# Design review: a minibinder against 4-hydroxybenzoyl-CoA thioesterase

The target was 4-hydroxybenzoyl-CoA thioesterase from Alphaproteobacteria.

Target sequence: MAHLMTVDVTFGDCDPAGIVFYPNIFRWMDAGFQKLLRPLGGHQKLCRDLDSLGLGLADAQAQFRSTIRDGDLLELHVSVEKWSARSVTLAYEGRVGERLAFEGREVRCLFIRGKDGIVAGDMNAFRERLEKAE

Starting binder sequence: MEVELIFRRGFQTIRNTFDLDKGFFSSFSDLLRKTEREKEFFRDFMGRFSDDEVEVEIIFRRKN

Structure prediction before any mutation:
């Protein structure tokens, strides 16, 4: 099921012309993901429990369809699109009223310290915890 | 026409695609200025999973 997060856009989110500084959209997508982790104790606790450096980004992308402006109410829908053995894909949709403003997607991994650097760990424990909390 | 801004560091990639006729950028100079600000933002946002610098690629493409 999709989760909804709303953002009251203010001038501080915008460039001088009142158009959202679009990397803030990535900040908001991240916030939406982090809110999914609250029933699990939040990002830091979950990563300690799973012996992980973080549930971080391997890939993120956004297609921006229309501008978001000072004063808009943004509705951000967050959902899990799919699981793999070593990643999760999240889908995002941002709307201002009926207008589609952006579509986003993230691939996140449970990053762990491996022998030769940081690697993507097994997602099963995270998946089981998240599915039980739903 | 679309523009794609790609930010890379190590194994991490962030890609942003815009229709140029939707008012995201007032000029090419505006696009370049915003891209530099965004590079700085994404350097922090991507986390410290690599010592590499953030690299930026700008791609212009015709829509279908």
């Amino acid at each position: 099921m999709a989760h909804l997060m709303t953002v009251d856009v203010t001038f501080g989110d915008c460039d001088p012309a009142g158009i959202v500084f679009y990397p803030n959209i990535f900040r908001w997508m991240d916030a939406g993901f982090q809110k999914l982790l609250r029933p699990l104790g939040g990002h830091q606790k979950l990563c300690r429990d799973l012996d992980s450096l973080g549930l971080g980004l391997a890939d993120a992308q956004a297609q921006f369809r229309s501008t978001i402006r000072d004063g808009d109410l943004l509705e951000l829908h967050v959902s899990v699109e799919k699981w793999s053995a070593r990643s999760v894909t999240l889908a995002y949709e941002g709307r201002v009223g009926e207008r589609l403003a952006f579509e986003g997607r993230e691939v996140r991994c449970l990053f762990i310290r491996g022998k030769d650097g940081i690697v993507a760990g097994d997602m099963n424990a995270f998946r089981e915890r998240l599915e039980k909390a739903e | 026409m679309e523009v794609e801004l790609i930010f890379r560091r190590g194994f991490q990639t962030i890609r942003n695609t815009f229709d140029l006729d939707k008012g995201f950028f007032s000029s090419f100079s505006d696009l370049l200025r915003k891209t530099e600000r965004e590079k700085e933002f994404f350097r922090d946002f991507m986390g410290r999973f690599s010592d590499d610098e953030v690299e930026v690629e700008i791609i212009f493409r015709r829509k279908n």

All structures and outcomes were computed rather than measured, with each effect judged by how a predicted interface scored.

## The helix and the pairing strand

Step 1 made the substitution F41M in the binder's helix, where Phe41 lay against target Phe21 and Pro23. The variant ranked about level with the starting design and was not kept. Methionine held on to target Pro23 and traded Phe21 for Arg27, suggesting that an aromatic ring was not essential here.

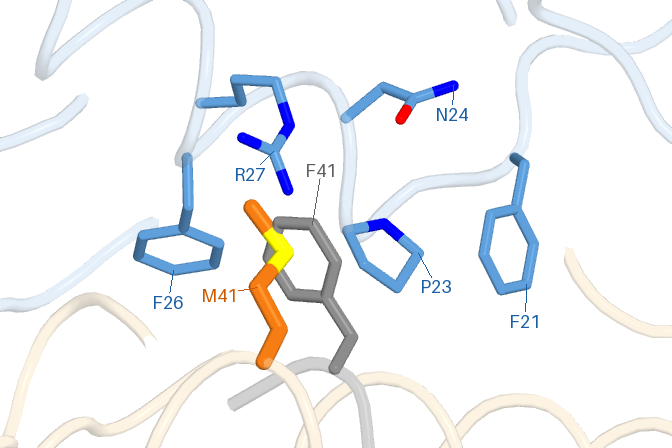
F41M near target Phe21, Pro23 and Arg27, with the old side chain gray, the new one orange and target residues blue. Here and below, any dashes link polar atoms that lie close in one sampled model; the text goes by what most predictions agree on, which may be fewer bonds.

Step 2 combined N16L, K22D and F49I. Asn16, on the binder's second strand, touched target Tyr22, Phe26 and Phe64; in its loops, Lys22 grazed target Arg65 and Thr67, and Phe49 rested on target Phe111 and Ile118. The combination scored below the starting design. The new residues kept much the same partners, and although binder Phe24 lost target Arg65, no single substitution could be blamed.

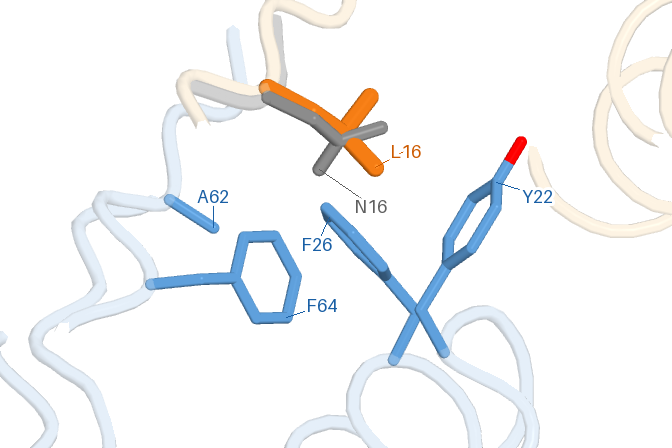
N16L among target Tyr22, Phe26, Ala62 and Phe64.

In step 3, K34H replaced a helix lysine that formed a salt bridge with target Asp15. Predicted binding was essentially unchanged, and lysine stayed. Histidine lay against target Phe21 and Tyr22 instead, so the new packing may have offset the lost charge pair.

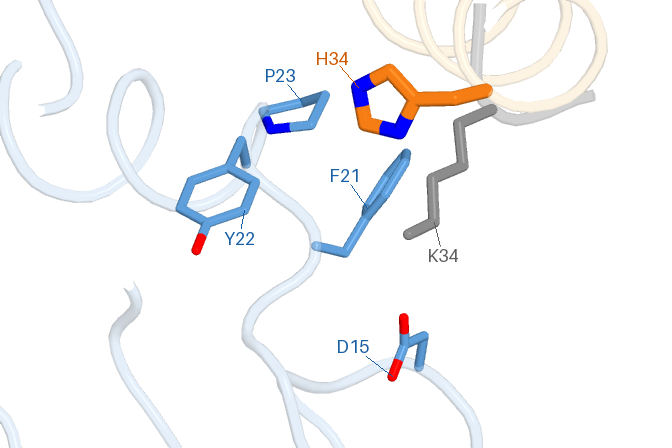
K34H beside target Asp15, Phe21 and Tyr22.

## The Phe111 patch and the surface around target Tyr22 and Phe26

Step 4, F11Y, added a hydroxyl to a binder loop residue that leaned on target Phe111. It ranked far worse than the starting design. The binder could no longer be placed reliably, perhaps because a polar group was costly on this greasy patch.

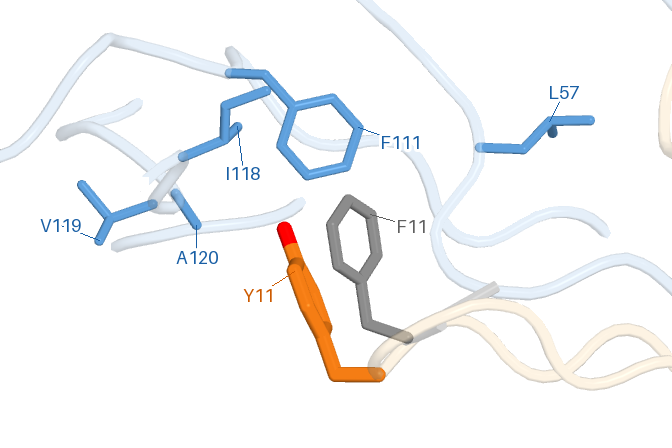
F11Y, overlaid on the earlier pose, near target Leu57, Phe111 and Ile118.

Step 5 tried E38F in the helix, where Glu38 touched target Phe21, Tyr22 and Pro23 and hydrogen-bonded to Tyr22. The variant was predicted to bind worse than the starting design. The binder sat differently, with the ring touching only target Pro23, which suggested that it did not fit the original arrangement.

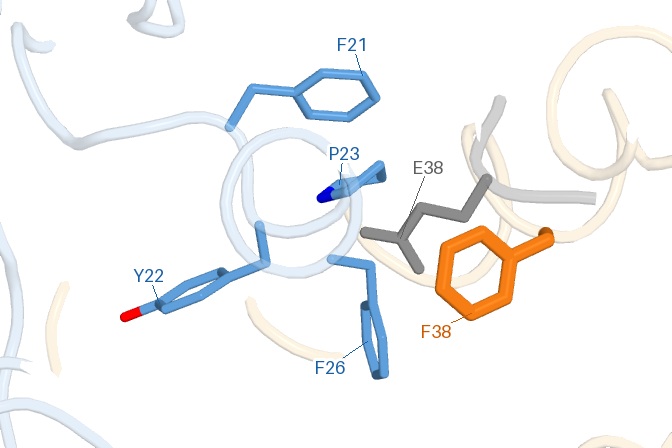
E38F with target Phe21, Tyr22, Pro23 and Phe26.

Step 6 made F11M, replacing the ring that met target Phe111 with a flexible, nonpolar chain. It scored far below the starting design. Methionine still reached target Phe111, so the contacts did not explain the drop. Taken with F11Y, this suggested a need for both the shape and the nonpolar character of phenylalanine.

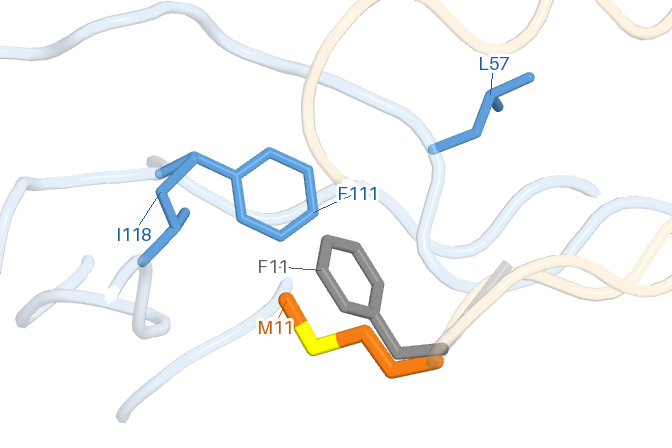
F11M next to target Leu57, Phe111 and Ile118.

In step 7, I14A shortened a second-strand side chain that rested on target Phe26. This was predicted to diminish binding sharply relative to the starting design. No dependable model of the complex emerged; the isoleucine's bulk probably helped seat the strand against the target.

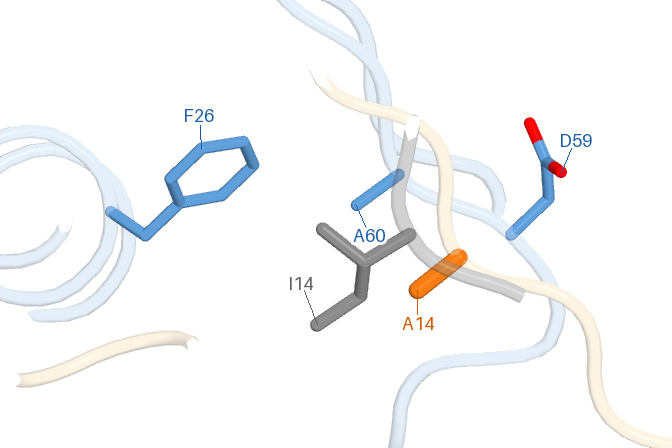
I14A, superimposed on the earlier pose, with target Phe26, Asp59 and Ala60.

Step 8, E38R, reversed the charge of the helix residue beside target Phe21, Tyr22 and Pro23. It ranked worse than the starting design. Arginine kept only target Pro23 and lacked the hydrogen bond to Tyr22. Like phenylalanine, it may have been too large for the site.

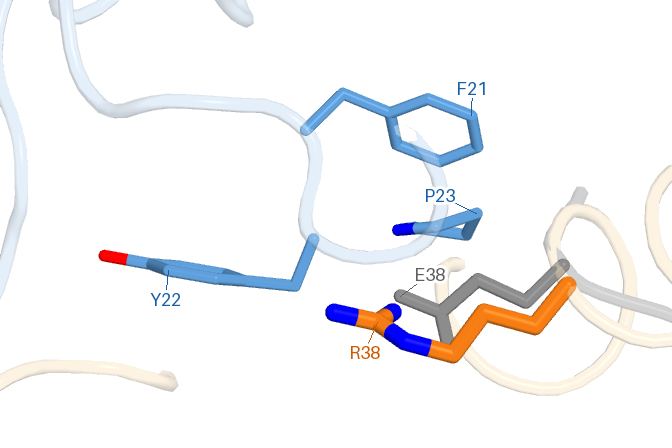
E38R alongside target Phe21, Tyr22 and Pro23.

Step 9 brought together R15K, N16R and E38A. Binder Arg15 formed a salt bridge with target Asp59 and backbone hydrogen bonds with Ala60 and Ala62. Binder Asn16 faced target Tyr22, Phe26 and Phe64, while Glu38 hydrogen-bonded to target Tyr22. The result scored below the starting design. The binder shifted, and none of the new residues held a stable contact. Placing a charge among aromatic rings at position 16 was a plausible cause, though it was not tested alone.

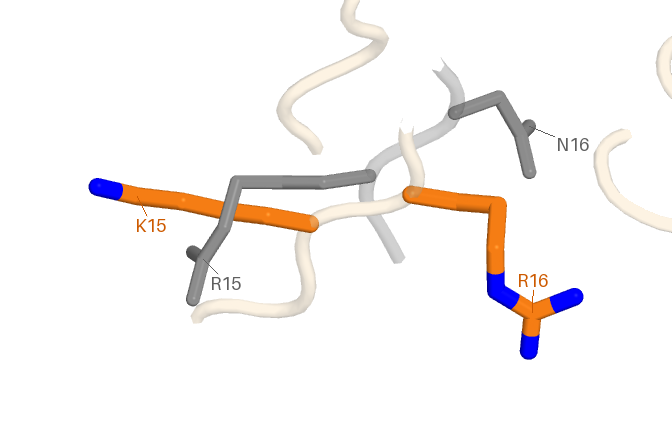
R15K and N16R, with the old binder overlaid on the new pose and no target residue near enough to draw.

Step 10 introduced F7Y, F18M and F49L. On the binder's strands, Phe7 brushed target Tyr22 and Phe18 lay against target Tyr22 and Phe64; binder Phe49 covered target Phe111 and Ile118. Together they ranked worse, leaving the starting sequence as the best design so far. Binder Tyr7 gained a hydrogen bond to target Tyr22 and the other two kept their partners, while Phe24 lost target Arg65. Removing the rings may have cost more than the bond returned.

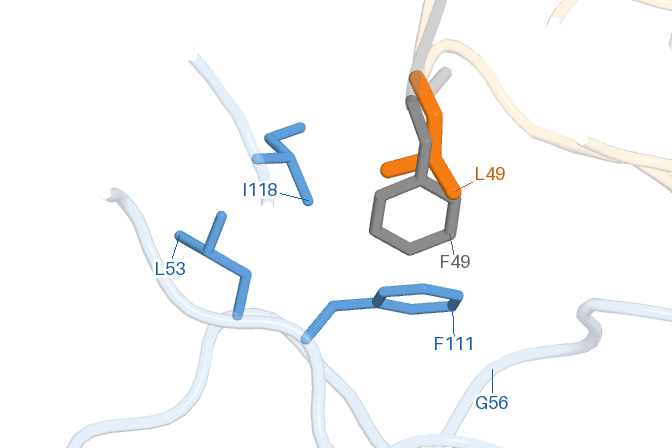
F49L near target Leu53, Gly56, Phe111 and Ile118.

Step 11, I14E, put a carboxylate where isoleucine had met target Phe26. The variant was predicted to bind far worse than the starting design. As with alanine, its placement was uncertain, consistent with a need for nonpolar bulk here.

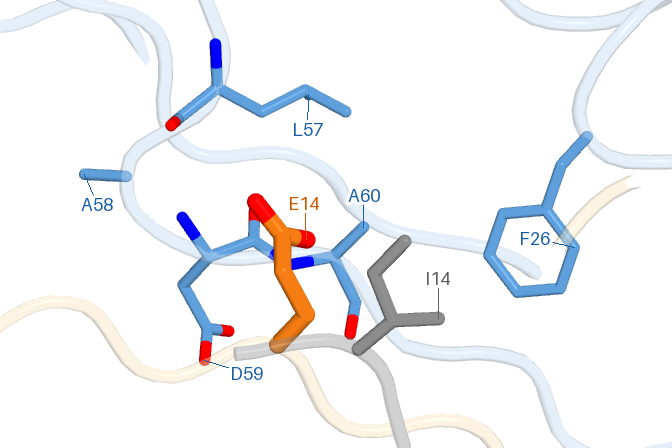
I14E, laid over the earlier pose, near target Phe26, Leu57 and Asp59.

Step 12 made E38A alone, trimming the glutamate that contacted target Phe21, Tyr22 and Pro23. It scored far above the starting design and became the best design so far. Alanine touched only target Tyr22, which binder Phe25 now reached too. Relief from crowding, or from partly burying a charge, probably outweighed the lost hydrogen bond. The accompanying substitutions in step 9 had evidently masked this benefit.

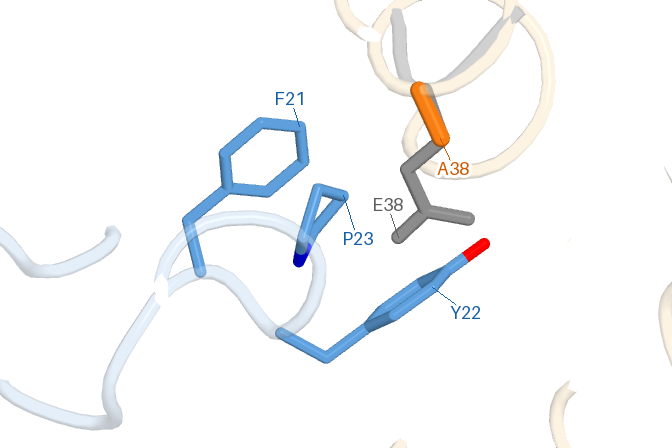
E38A facing target Phe21, Tyr22 and Pro23.

In step 13, A38M lengthened the side chain resting on target Tyr22 without adding charge. It ranked far worse than the alanine design. Methionine reached target Tyr22, Pro23 and Phe26, but binder Phe42 lost the latter two. A long side chain apparently competed with its helix neighbor, pointing to small size as alanine's main advantage.

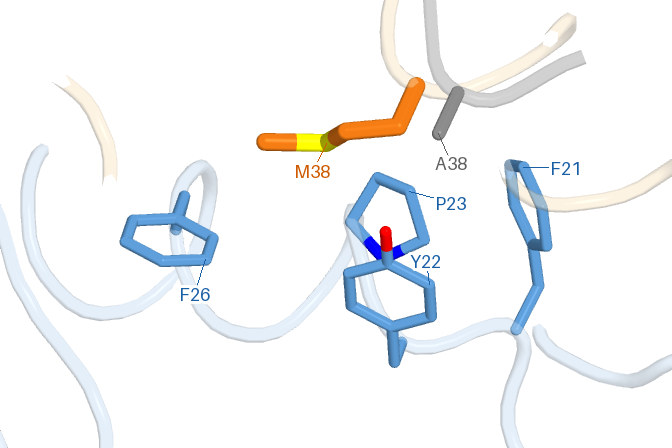
A38M amid target Phe21, Tyr22, Pro23 and Phe26.

## The binder's loops and the adjoining helix and strand

Step 14 applied F49Y, D51K and K63L, all in loops. Binder Phe49 touched target Gly56, Phe111 and Ile118, whereas Asp51 and Lys63 had no lasting target partners. The set scored far below the E38A design. The binder adopted another pose, in which Lys51 met target Ile19 and neither Tyr49 nor Leu63 held a contact. The altered surface charge may have encouraged the move, but the effects could not be separated.

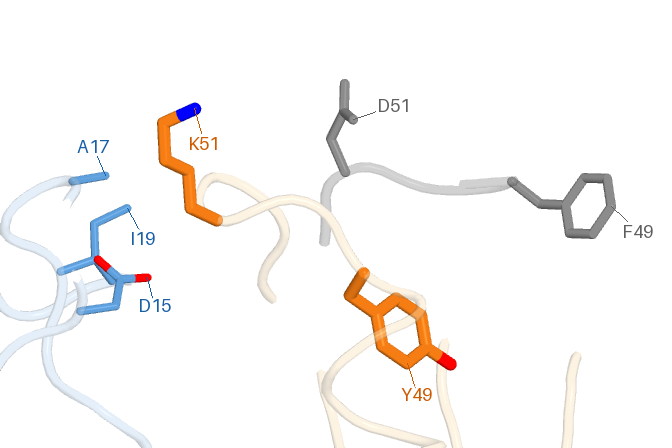
F49Y and D51K, with the old binder superimposed on the new pose, near target Asp15, Ala17 and Ile19.

Step 15 combined N16A, F45L and F49Y. Binder Asn16 sat against target Tyr22, Phe26 and Phe64, helix residue Phe45 against target Phe26, Asp30 and Leu57, and Phe49 against target Gly56, Phe111 and Ile118. The trio was predicted to boost binding and joined E38A in the best design so far. Each position kept its partners, Tyr49 added target Leu53, and binder Thr35 gained a hydrogen bond to target Tyr22. The smaller side chains may have let the binder settle more comfortably, though no substitution could take sole credit.

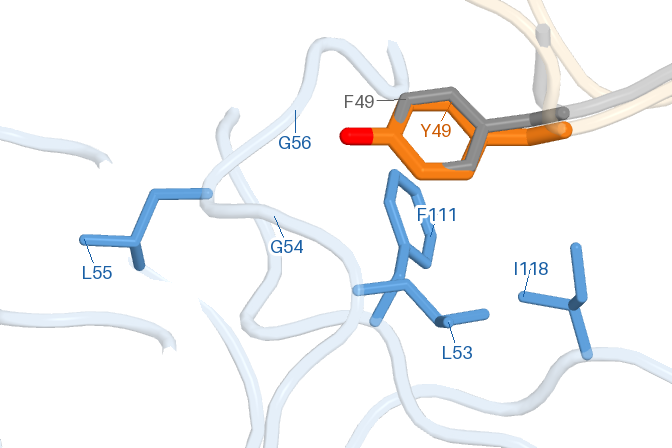
F49Y beside target Leu53, Gly56, Phe111 and Ile118.

Step 16 tested F25Y, F42M and R48N. Binder loop residue Phe25 touched target Tyr22, helix residue Phe42 met target Tyr22, Pro23 and Phe26, and Arg48 skimmed target Ile118. The variant ranked worse than the step 15 design. Met42 kept the same partners, but Tyr25 and Asn48 made no consistent contact, and binder Leu45 lost target Leu57. Poorer nonpolar packing was a possible reason.

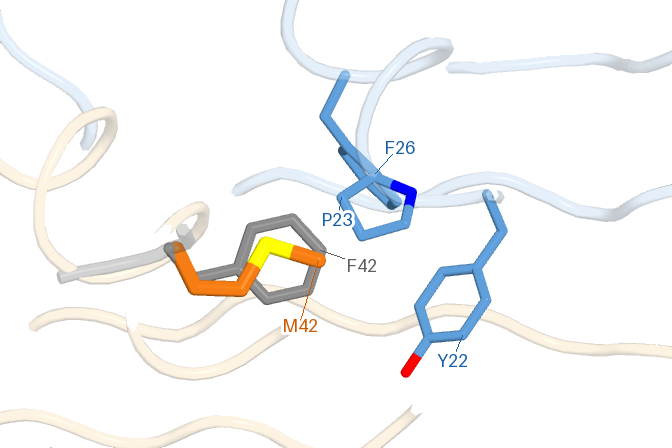
F42M against target Tyr22, Pro23 and Phe26.

Step 17 isolated R15K, at the strand residue that paired its charge with target Asp59, touched Gln61 and bonded to the backbone of Ala60 and Ala62. It scored about the same as the best design so far and was not adopted. Lysine lost the salt bridge but kept the rest, implying that the charge pair contributed little.

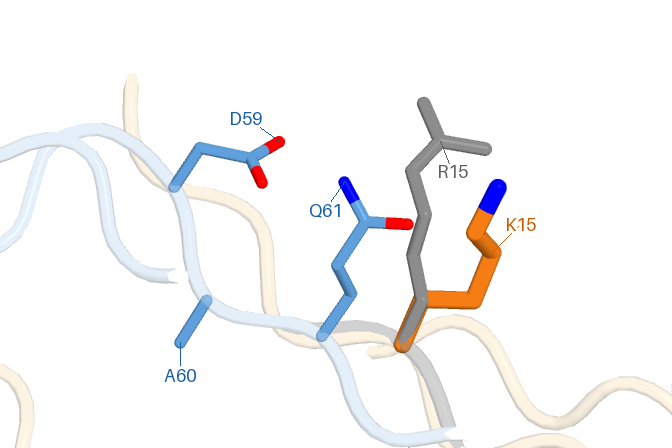
R15K along target Asp59, Ala60 and Gln61.

Step 18 made F18L, G23L and F24Q. Binder Phe18 contacted target Tyr22 and Phe64; in the following loop, Gly23 lightly touched target Ile19 and Thr67, and Phe24 stretched across target Phe64 through Thr67. These were predicted to diminish binding and were dropped. Leu18 kept its partners and Leu23 only grazed the target, while Gln24 left its patch for target Ile19. Losing the ring's broad coverage may have contributed.

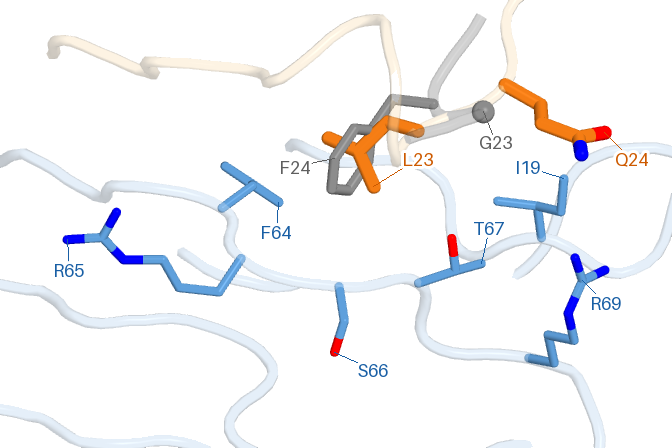
F24Q and G23L near target Ile19, Phe64, Arg65, Ser66 and Thr67.

Step 19 combined Q12Y, F25I and L45T. Binder Gln12 hydrogen-bonded to the backbone of target Leu57, Phe25 met target Tyr22, and Leu45 touched target Phe26, Asp30 and Leu57. The variant scored far below the best design so far. Tyr12 exchanged its bond for packing against target Ala58, Ile25 and Thr45 disengaged, and binder Thr35 lost its bond to target Tyr22. Any of these losses could have mattered.

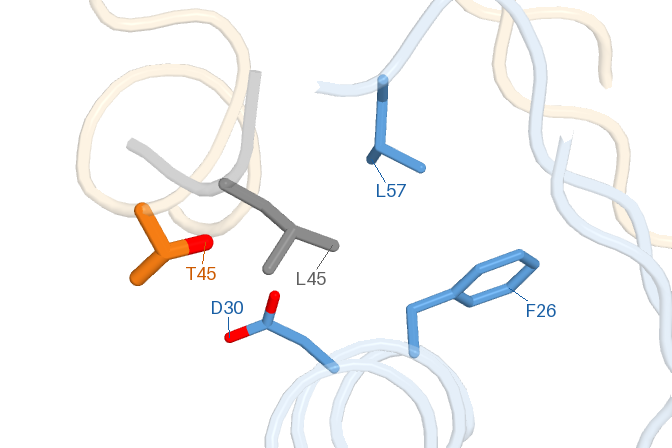
L45T with target Phe26, Asp30 and Leu57.

## The whole interface

The best design overall came from step 15 and carried N16A, E38A, F45L and F49Y. It ranked far better than the start, and its interface was predicted with confidence.

Final binder sequence: MEVELIFRRGFQTIRATFDLDKGFFSSFSDLLRKTERAKEFFRDLMGRYSDDEVEVEIIFRRKN

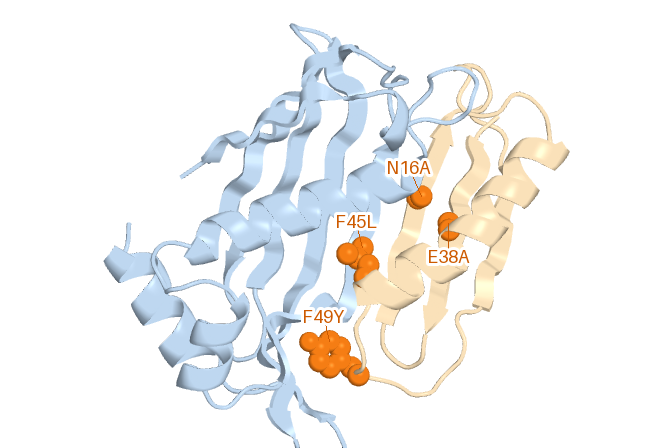
The final complex, with the target pale blue, the binder pale orange and side chains that differ from the start as orange spheres.

The predictions favored a binder strand whose Thr13, Arg15 and Thr17 paired backbone to backbone with the target between Ala58 and Phe64, supported by nonpolar packing. Single substitutions gave the clearest preferences: phenylalanine at binder position 11 against target Phe111, a bulky hydrophobe such as isoleucine at 14 against target Phe26, and a small residue, alanine, at 38 against target Tyr22.

Grouped substitutions more tentatively favored alanine at binder position 16, leucine at 45 and tyrosine at 49. They also supported keeping Gln12 for its hydrogen bond, and phenylalanines at 18, 24, 25 and 42 to cover the surface around target Tyr22, Phe26 and Phe64.

Binder positions 15, 34 and 41 each tolerated the replacement tried alone, and neither salt bridge appeared essential. The predictions argued against tyrosine or methionine at 11, a tiny or acidic residue at 14 and large side chains at 38, even one that touched more of the target.